Designing a nanobody against a PrtN family protein

The target is a pyocin activator PrtN family protein from Xanthomonadaceae: MCVAEPAASPLGPTPEALEDLLTRDLLRTYGPLIGQEELWRALGYSSLDAFRQAQLRGTVPVRVFAVENRRGKFALAQDVANWLAHQYRRSGGDRLFTFSSTQ

The starting nanobody, numbered sequentially rather than by an antibody scheme: QVQLVESGGGLVQPGRSLRLSCAASGYMSGFAIVAWYRQAPGKQRELVASIFLSGGSGYADSVKGRFTISRDNGKNTVYLQMNSLKPEDTAVYYCNVIAGDYWGQGTQVTVSS

Predicted structure:
């Protein structure tokens, strides 16, 4: 599985491959909707309180919404994945030389 | 609250190896991208290696073939195996998640002849 897929080596910074990888990872971990109790971790905050402060300041980087008959706020896993892909490229990840995944 | 703690640094001669550890106090599996960075004196912090939940990994050109990043979600730990160390690898090494809002103290790696 290290290199089972031809696209594994392009885990480098192409938008489509990286977004697809992250979407699959987040869907497996959280499902299609990520609730507030886990969303702060998925967005890279160190605590739920840090996330709540960001909500108060209006700086949460993805759309957060209520779901009828469910407590708390949610975000789409795909939106979080897209945002993480952007952050990875901004961190210099687009310049890393990648080799095949070990899935 | 999640904290990431780096360890495993030290003083070694060129050509030797070290293994750095990044231990999480919470679920490591919740972090989609974990990375090692380094900062040498007078330089900006730079991304060295990254690993995804799927196991895909990436490396800066300066360390490719010598460093290997790996993840053990069962132990909530990410490792950086550093082989064939060079004086140019001397730096404080940090681990973090991509877009993380926190940094640990790092672990010093010194490679001197």
């Amino acid at each position: 599985m290290c290199v089972a897929e031809p696209a594994a080596s392009p885990l480098g910074p192409t938008p489509e491959a990286l977004e697809d990888l992250l979407t699959r990872d987040l869907l497996r971990t959280y499902g299609p909707l990520i609730g507030q109790e886990e969303l702060w971790r998925a967005l890279g905050y160190s605590s739920l309180d840090a996330f709540r402060q960001a909500q108060l300041r209006g700086t949460v980087p993805v759309r957060v919404f209520a779901v009828e008959n469910r407590r708390g706020k949610f975000a789409l896993a795909q939106d979080v994945a897209n945002w993480l892909a952007h952050q990875y490229r901004r961190s210099g990840g687009d310049r890393l030389f990648t080799f095949s995944s070990t899935q | 609250q999640v904290q990431l703690v780096e360890s495993g640094g030290g003083l070694v001669q060129p050509g030797r190896s070290l293994r750095l550890s990044c231990a999480a106090s919470g679920y490591m599996s919740g972090f989609a991208i974990v990375a090692w960075y380094r900062q040498a004196p007078g330089k900006q912090r730079e991304l060295v290696a990254s690993i995804f939940l799927s196991g895909g990994s990436g490396y800066a050109d300066s360390v490719k073939g010598r460093f290997t990043i790996s993840r053990d979600n069962g132990k909530n730990t990410v490792y950086l195996q550093m082989n064939s160390l060079k004086p140019e690898d001397t730096a404080v090494y940090y681990c973090n998640v991509i877009a993380g809002d926190y940094w640990g103290q790092g672990t010093q790696v010194t490679v001197s002849s």

All structures here are computed, and every verdict on binding comes from a prediction about the interface, not a measurement.

1. What does S57T+G58A+I98P do to the starting binder? In CDR2, S57 and G58 only graze the target's tail, while CDR3's I98 rests against target Q87 and Y88. Predicted binding is improved, and this variant becomes the incumbent. P98 keeps both neighbours and adds a backbone hydrogen bond to Q87, while T57 and A58 make little contact. The binder shifts, bringing its Y27 against target W40 and Y45. Proline may steady the loop, though no edit can be credited alone.

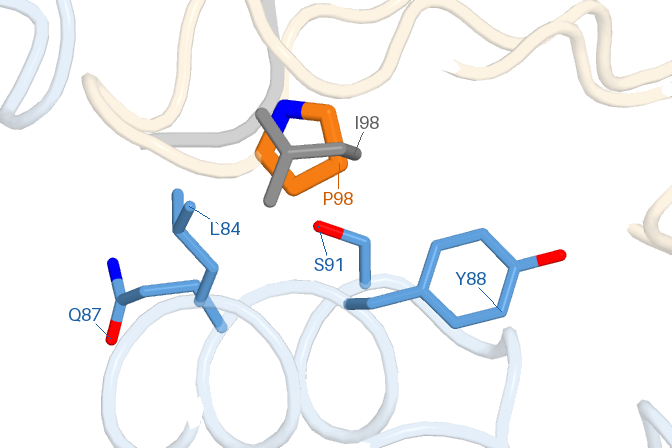
I98P beside target Q87 and Y88, with the old side chain gray, the new one orange and target residues blue, as in all close-ups. Here and below, any dashes link polar atoms that lie close in one sampled model; the text counts only contacts that most of the models share.

2. How does I33R+P98R+Y102F fare? CDR1's I33 sits against target L22, L84 and Y88, P98 against Q87 and Y88, and Y102 hydrogen-bonds to the target's G44 backbone. The modelled interaction gets much weaker, with no reliable placement of the binder. Two arginines on a largely hydrophobic surface are plausibly costly.

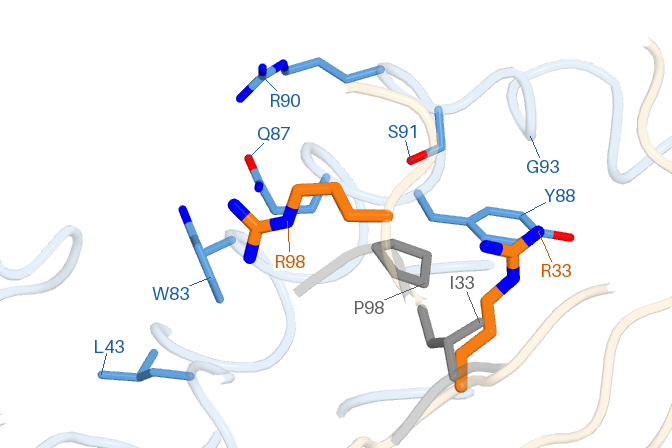
I33R+P98R laid onto the incumbent's pose, near target W83, Q87 and Y88.

3. What happens with Y27W+I33F in CDR1? Y27 lies against target W40 and R41 and hydrogen-bonds to the Y45 backbone, while I33 meets L22, L84 and Y88. This variant is expected to be a far weaker binder. W27 keeps the bond but trades its packing partners for target G44, and F33 reaches L18 and L22, leaving L84 and Y88. The larger rings may fit poorly.

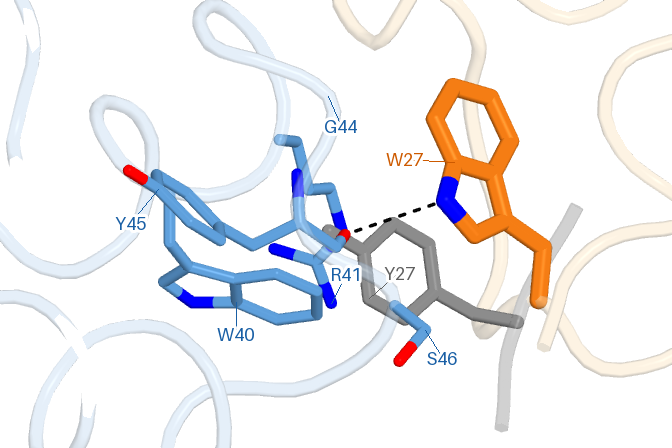
Y27W with target W40, R41, G44 and Y45.

4. And S50I+S54G+N96Y? CDR2's S50 and S54 hydrogen-bond to target Y88 and D25 respectively, and CDR3's N96 brushes S91. Predicted binding is sharply reduced. I50 touches Y88 without bonding, G54 retains only its backbone bond to D25, and Y96 gains a bond to target S91. Losing both serine hydroxyls probably outweighs that gain.

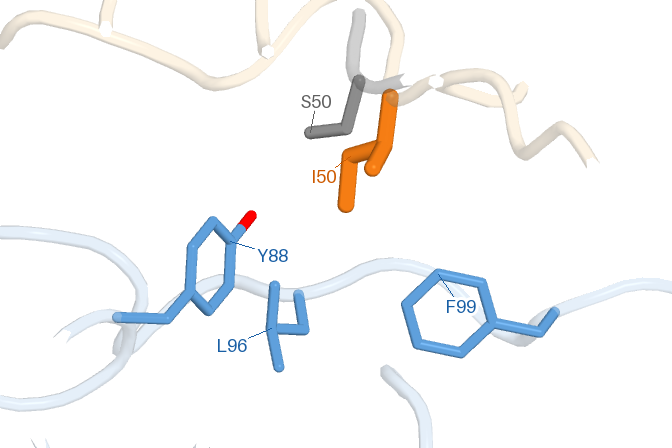
S50I with target Y88, L96 and F99.

5. What comes of G56L+P98I? CDR2's G56 has no steady partner, and P98 contacts target Q87 and Y88. Predicted binding is essentially unchanged, so the incumbent stays. L56 finds target L11, I98 packs as proline did but without the backbone bond, and the binder's N-terminus regains its starting contacts as Y27 leaves target W40. Gains and losses may cancel.

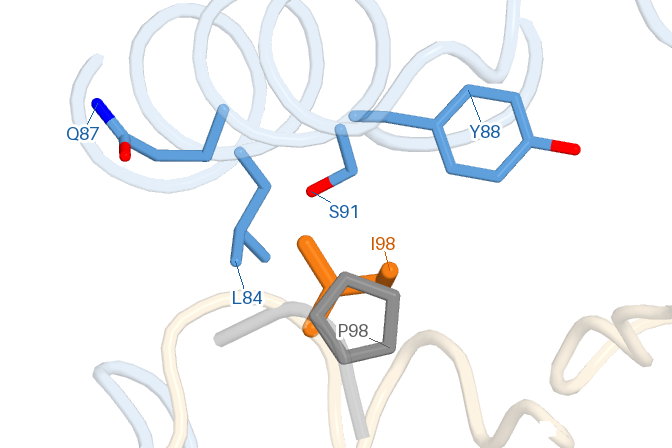
P98I with target L84, Q87 and Y88.

6. Where does F52R+D101V lead? CDR2's F52 leans on target L18 and L21, while CDR3's D101 has no lasting contact. The modelled interaction gets far weaker, and no dependable pose emerges. A charge facing two leucines is the likeliest cause, although V101 could also disturb its loop.

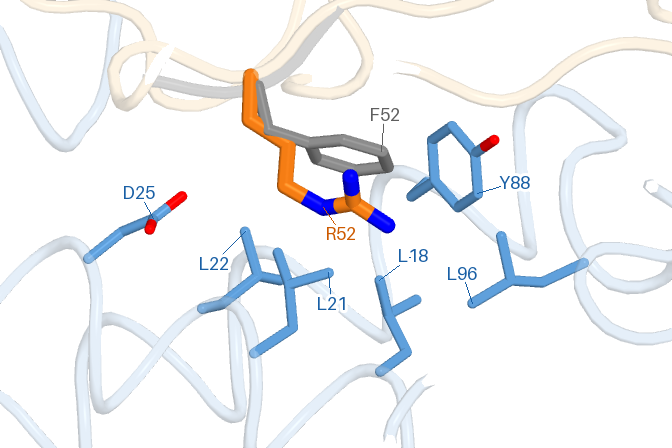
F52R laid onto the incumbent's pose, near target L18, L21 and L22.

7. What about G30R+G100S? CDR1's G30 skims target Y30, R41 and A42, and CDR3's G100 skims L43 and G44. The variant is expected to be a weaker binder. R30 makes a backbone bond to target Y30, S100 finds no steady partner, and the binder shifts, pulling Y27 off target W40 and Y45. The glycines may permit loop shapes that other residues resist.

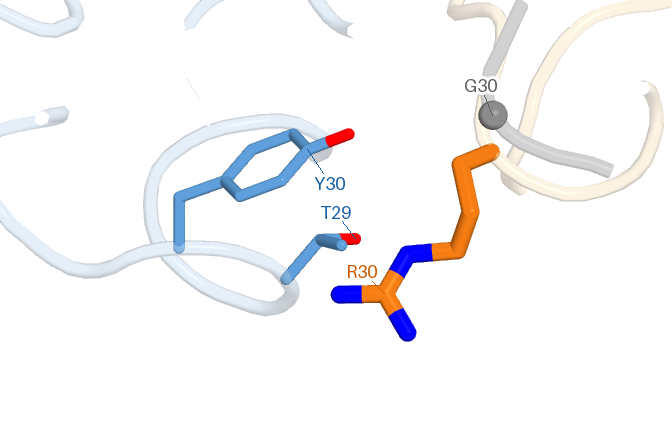
G30R with target T29 and Y30.

8. How does the binder respond to Y27M+A99I? Y27 holds target W40, R41 and Y45, and CDR3's A99 sits against W83. Predicted binding is greatly reduced, leaving the pose uncertain. Methionine lacks tyrosine's ring and hydroxyl, and branched isoleucine may crowd the site by W83; either could be responsible.

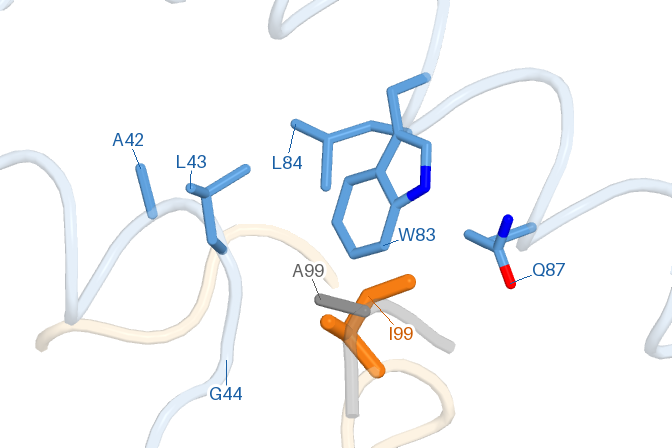
A99I with target L43, G44 and W83.

9. What follows from G30N+S50G? G30 lightly contacts target Y30, R41 and A42, while S50 both touches and hydrogen-bonds to Y88. A much weaker binder is expected, and the model cannot place it with confidence. As in variant 4, removing the hydroxyl that meets Y88 is a suspect, but so is replacing G30.

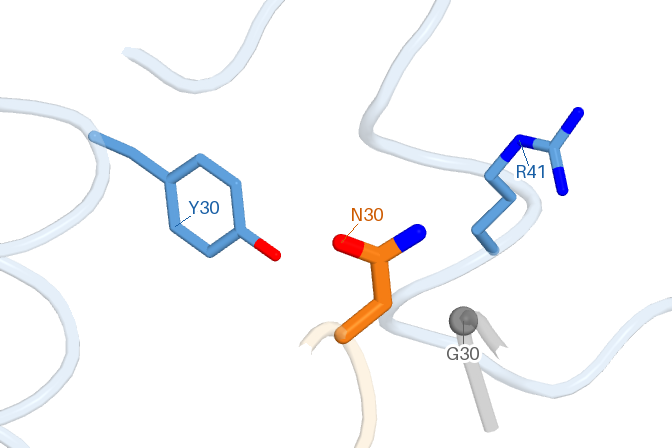
G30N with target Y30 and R41.

10. What is the effect of Y59I+G100S? CDR2's Y59 just reaches target F99, and G100 grazes L43 and G44. The modelled interaction gets much weaker. I59 only brushes target L96, S100 has no steady contact, and Y27 again leaves target W40 and Y45. Both variants with G100S lose that hold, which points tentatively to the serine.

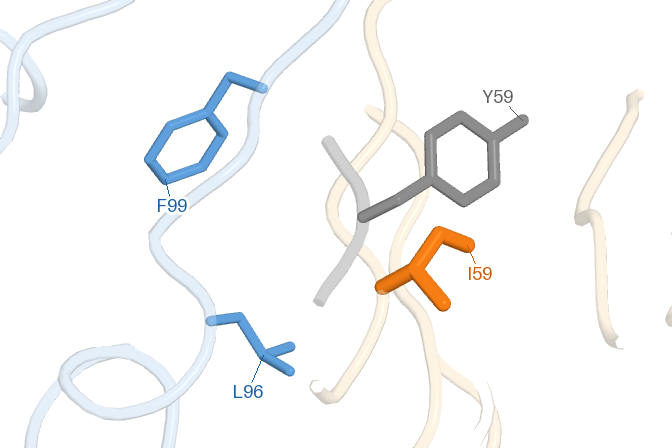
Y59I with target L96 and F99.

11. How does A32I+Y59K+P98A compare? CDR1's A32 grazes target L84, Y59 grazes F99, and P98 sits on Q87 and Y88. Predicted binding is reduced. I32 reaches target L26, A42 and L84, and K59 touches F99 and pairs backbones with F97. However, A98 lets go of Q87 and Y88, and the shifted binder loses contacts at Y27 and I33. The new packing apparently fails to repay the old.

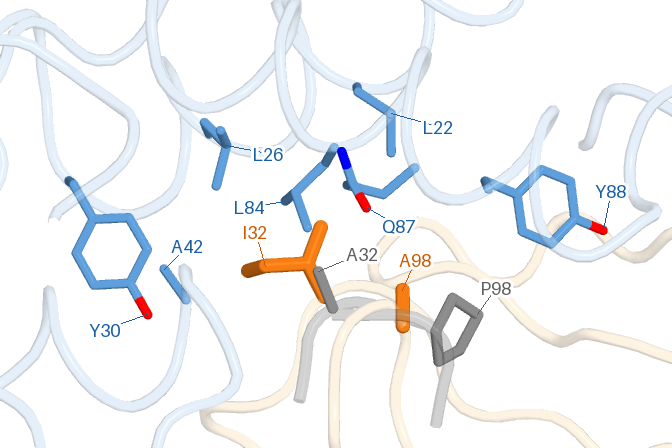
A32I+P98A with target L26, A42, L84, Q87 and Y88.

12. What does F52L+G56L bring? F52 contacts target L18 and L21, and G56 has no steady partner. The modelled interaction gets stronger, making this the incumbent. L52 keeps both leucines and adds target F99, L56 nestles against L21, F99, S100 and S101, and binder T57 pairs backbones with target S100. The new leucines seem to hold the target's tail beside its helix. G56L did not do this in variant 5, so its effect probably depends on the accompanying residues.

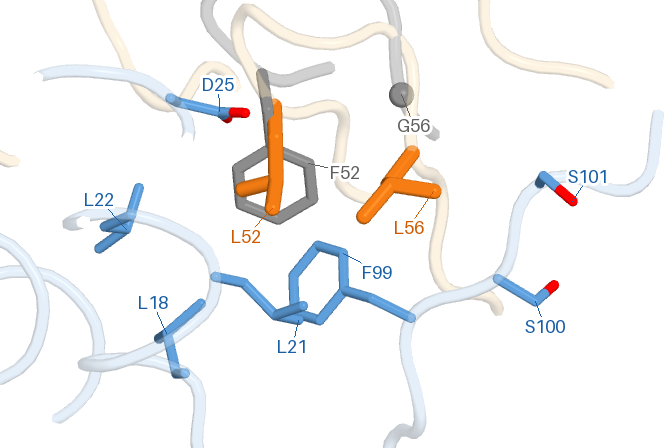
F52L+G56L with target L18, L21, F99, S100 and S101.

13. What happens under F31I+A99L? CDR1's F31 brushes target R41, and A99 rests on W83. The variant is expected to be a weaker binder. I31 has no steady contact, L99 touches target W83 and G44, and binder I33 loses target L22. Together with variant 8, this suggests that bulk at position 99 may displace the binder.

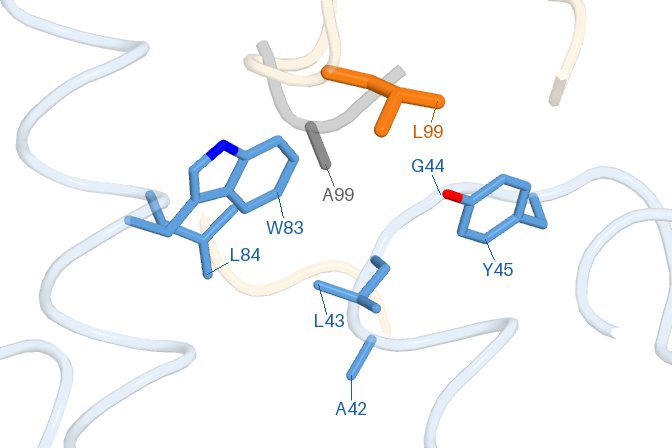
A99L with target L43, G44 and W83.

14. How does Y59L+Y102H turn out? Y59 now lacks a steady partner, while CDR3's Y102 touches target G44 and hydrogen-bonds to its backbone. Predicted binding is improved, and the variant takes over as incumbent. H102 preserves that bond. L59 and T57 meet target Q103, framework I69 makes a backbone bond to it, and I33 regains target L84. Securing the end of the tail may explain the gain, though neither edit is tested alone.

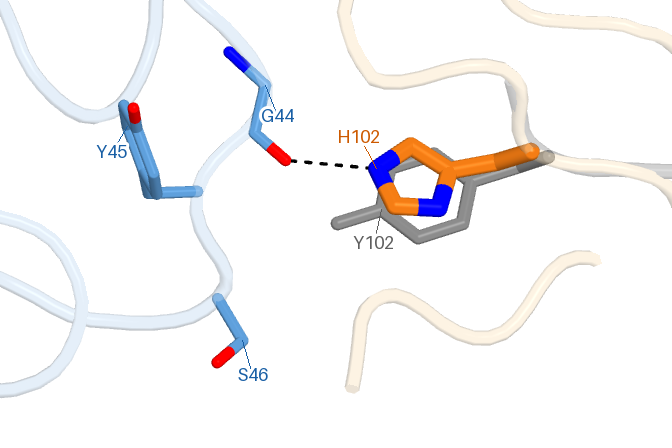
Y102H with target G44, Y45 and S46.

15. What results from L56S+G100Y? L56 lies among target L21, F99, S100 and S101, and G100 skims L43, G44 and W83. The modelled interaction gets far weaker. S56 keeps F99 and bonds to the target's S100 backbone but loses L21. Y100 presses against target G44 and S46, while framework Y37 leaves target G92. Both the lost hydrophobic bridge and the added bulk could contribute.

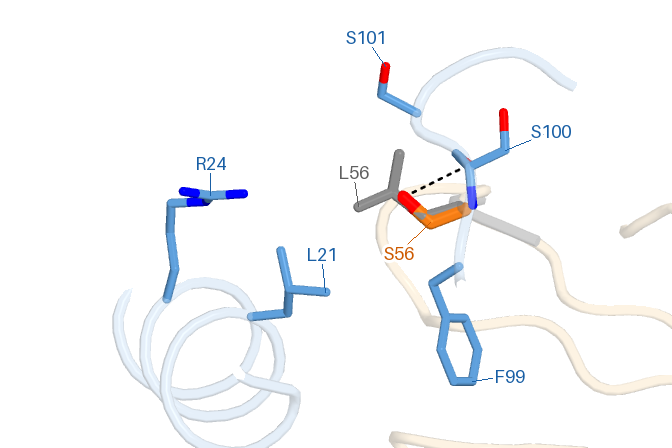
L56S with target L21, F99, S100 and S101.

16. Where does F31Y+T57A leave things? F31 grazes target R41, while T57 pairs backbones with S100 and touches Q103. Predicted binding holds about level, and the incumbent remains. Y31 and A57 reproduce those contacts, probably because position 31 is peripheral and the bond from 57 needs no particular side chain.

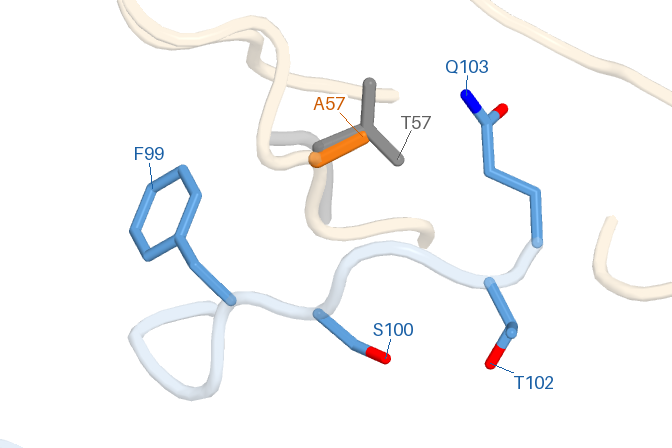
T57A with target F99, S100 and Q103.

17. What does P98V+D101S do? P98 rests against target Q87 and Y88, and D101 brushes S91. Predicted binding is reduced. V98 keeps the same partners and S101 grazes target G44, but I33 loses target L84 and Y37 loses G92. The edited residues' own contacts explain little; a change in CDR3's shape is possible.

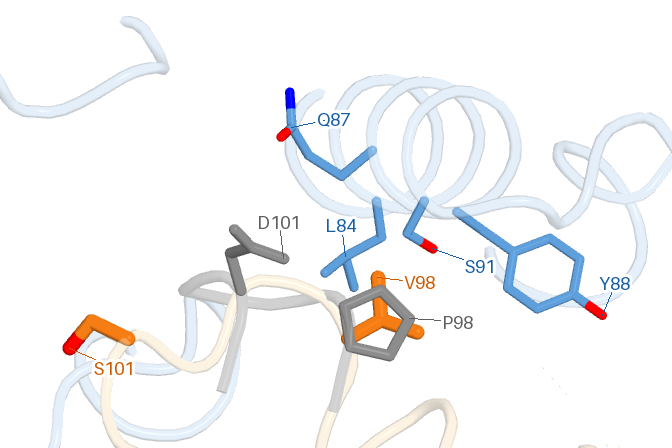
P98V+D101S with target L84, Q87, Y88 and S91.

The best design is variant 14, which carries F52L+G56L+S57T+G58A+Y59L+I98P+Y102H. It has a confidently modelled interface and is expected to be a far stronger binder than the start.

Its sequence: QVQLVESGGGLVQPGRSLRLSCAASGYMSGFAIVAWYRQAPGKQRELVASILLSGLTALADSVKGRFTISRDNGKNTVYLQMNSLKPEDTAVYYCNVPAGDHWGQGTQVTVSS

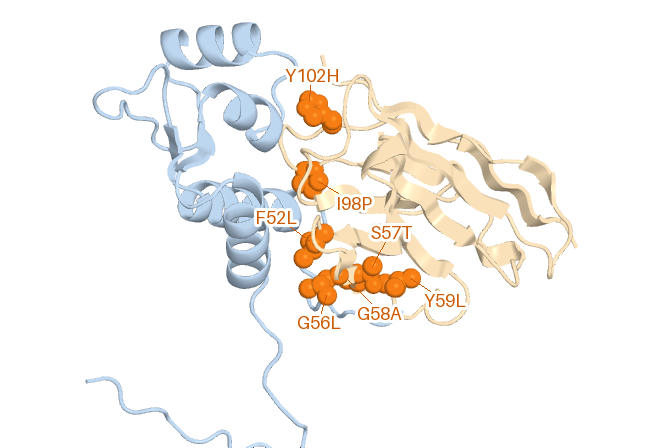
The final complex, with the target pale blue, the binder pale orange and side chains that differ from the start as orange spheres.

What does this target want from a binder? The predictions favor medium-sized hydrophobic side chains at the core: binder L52 and L56 between target L21 and F99, I33 against target L22, L84 and Y88, and P98 against target Q87 and Y88. Along the target's tail, they favor a backbone bond from binder position 57, where threonine or alanine serves, and L59 beside target Q103.

They also favor keeping the polar anchors: binder S50 to target Y88, S54 to D25, Y27 to the Y45 backbone, Y37 to the S91 and G92 backbones, and H102 to the G44 backbone. Binder positions 30, 99 and 100 appear best left small. The changes to avoid are arginine on the hydrophobic surfaces, larger rings at 27 and 33, and loss of the serine hydroxyls. Because edits always come in groups, each single-position preference remains an inference.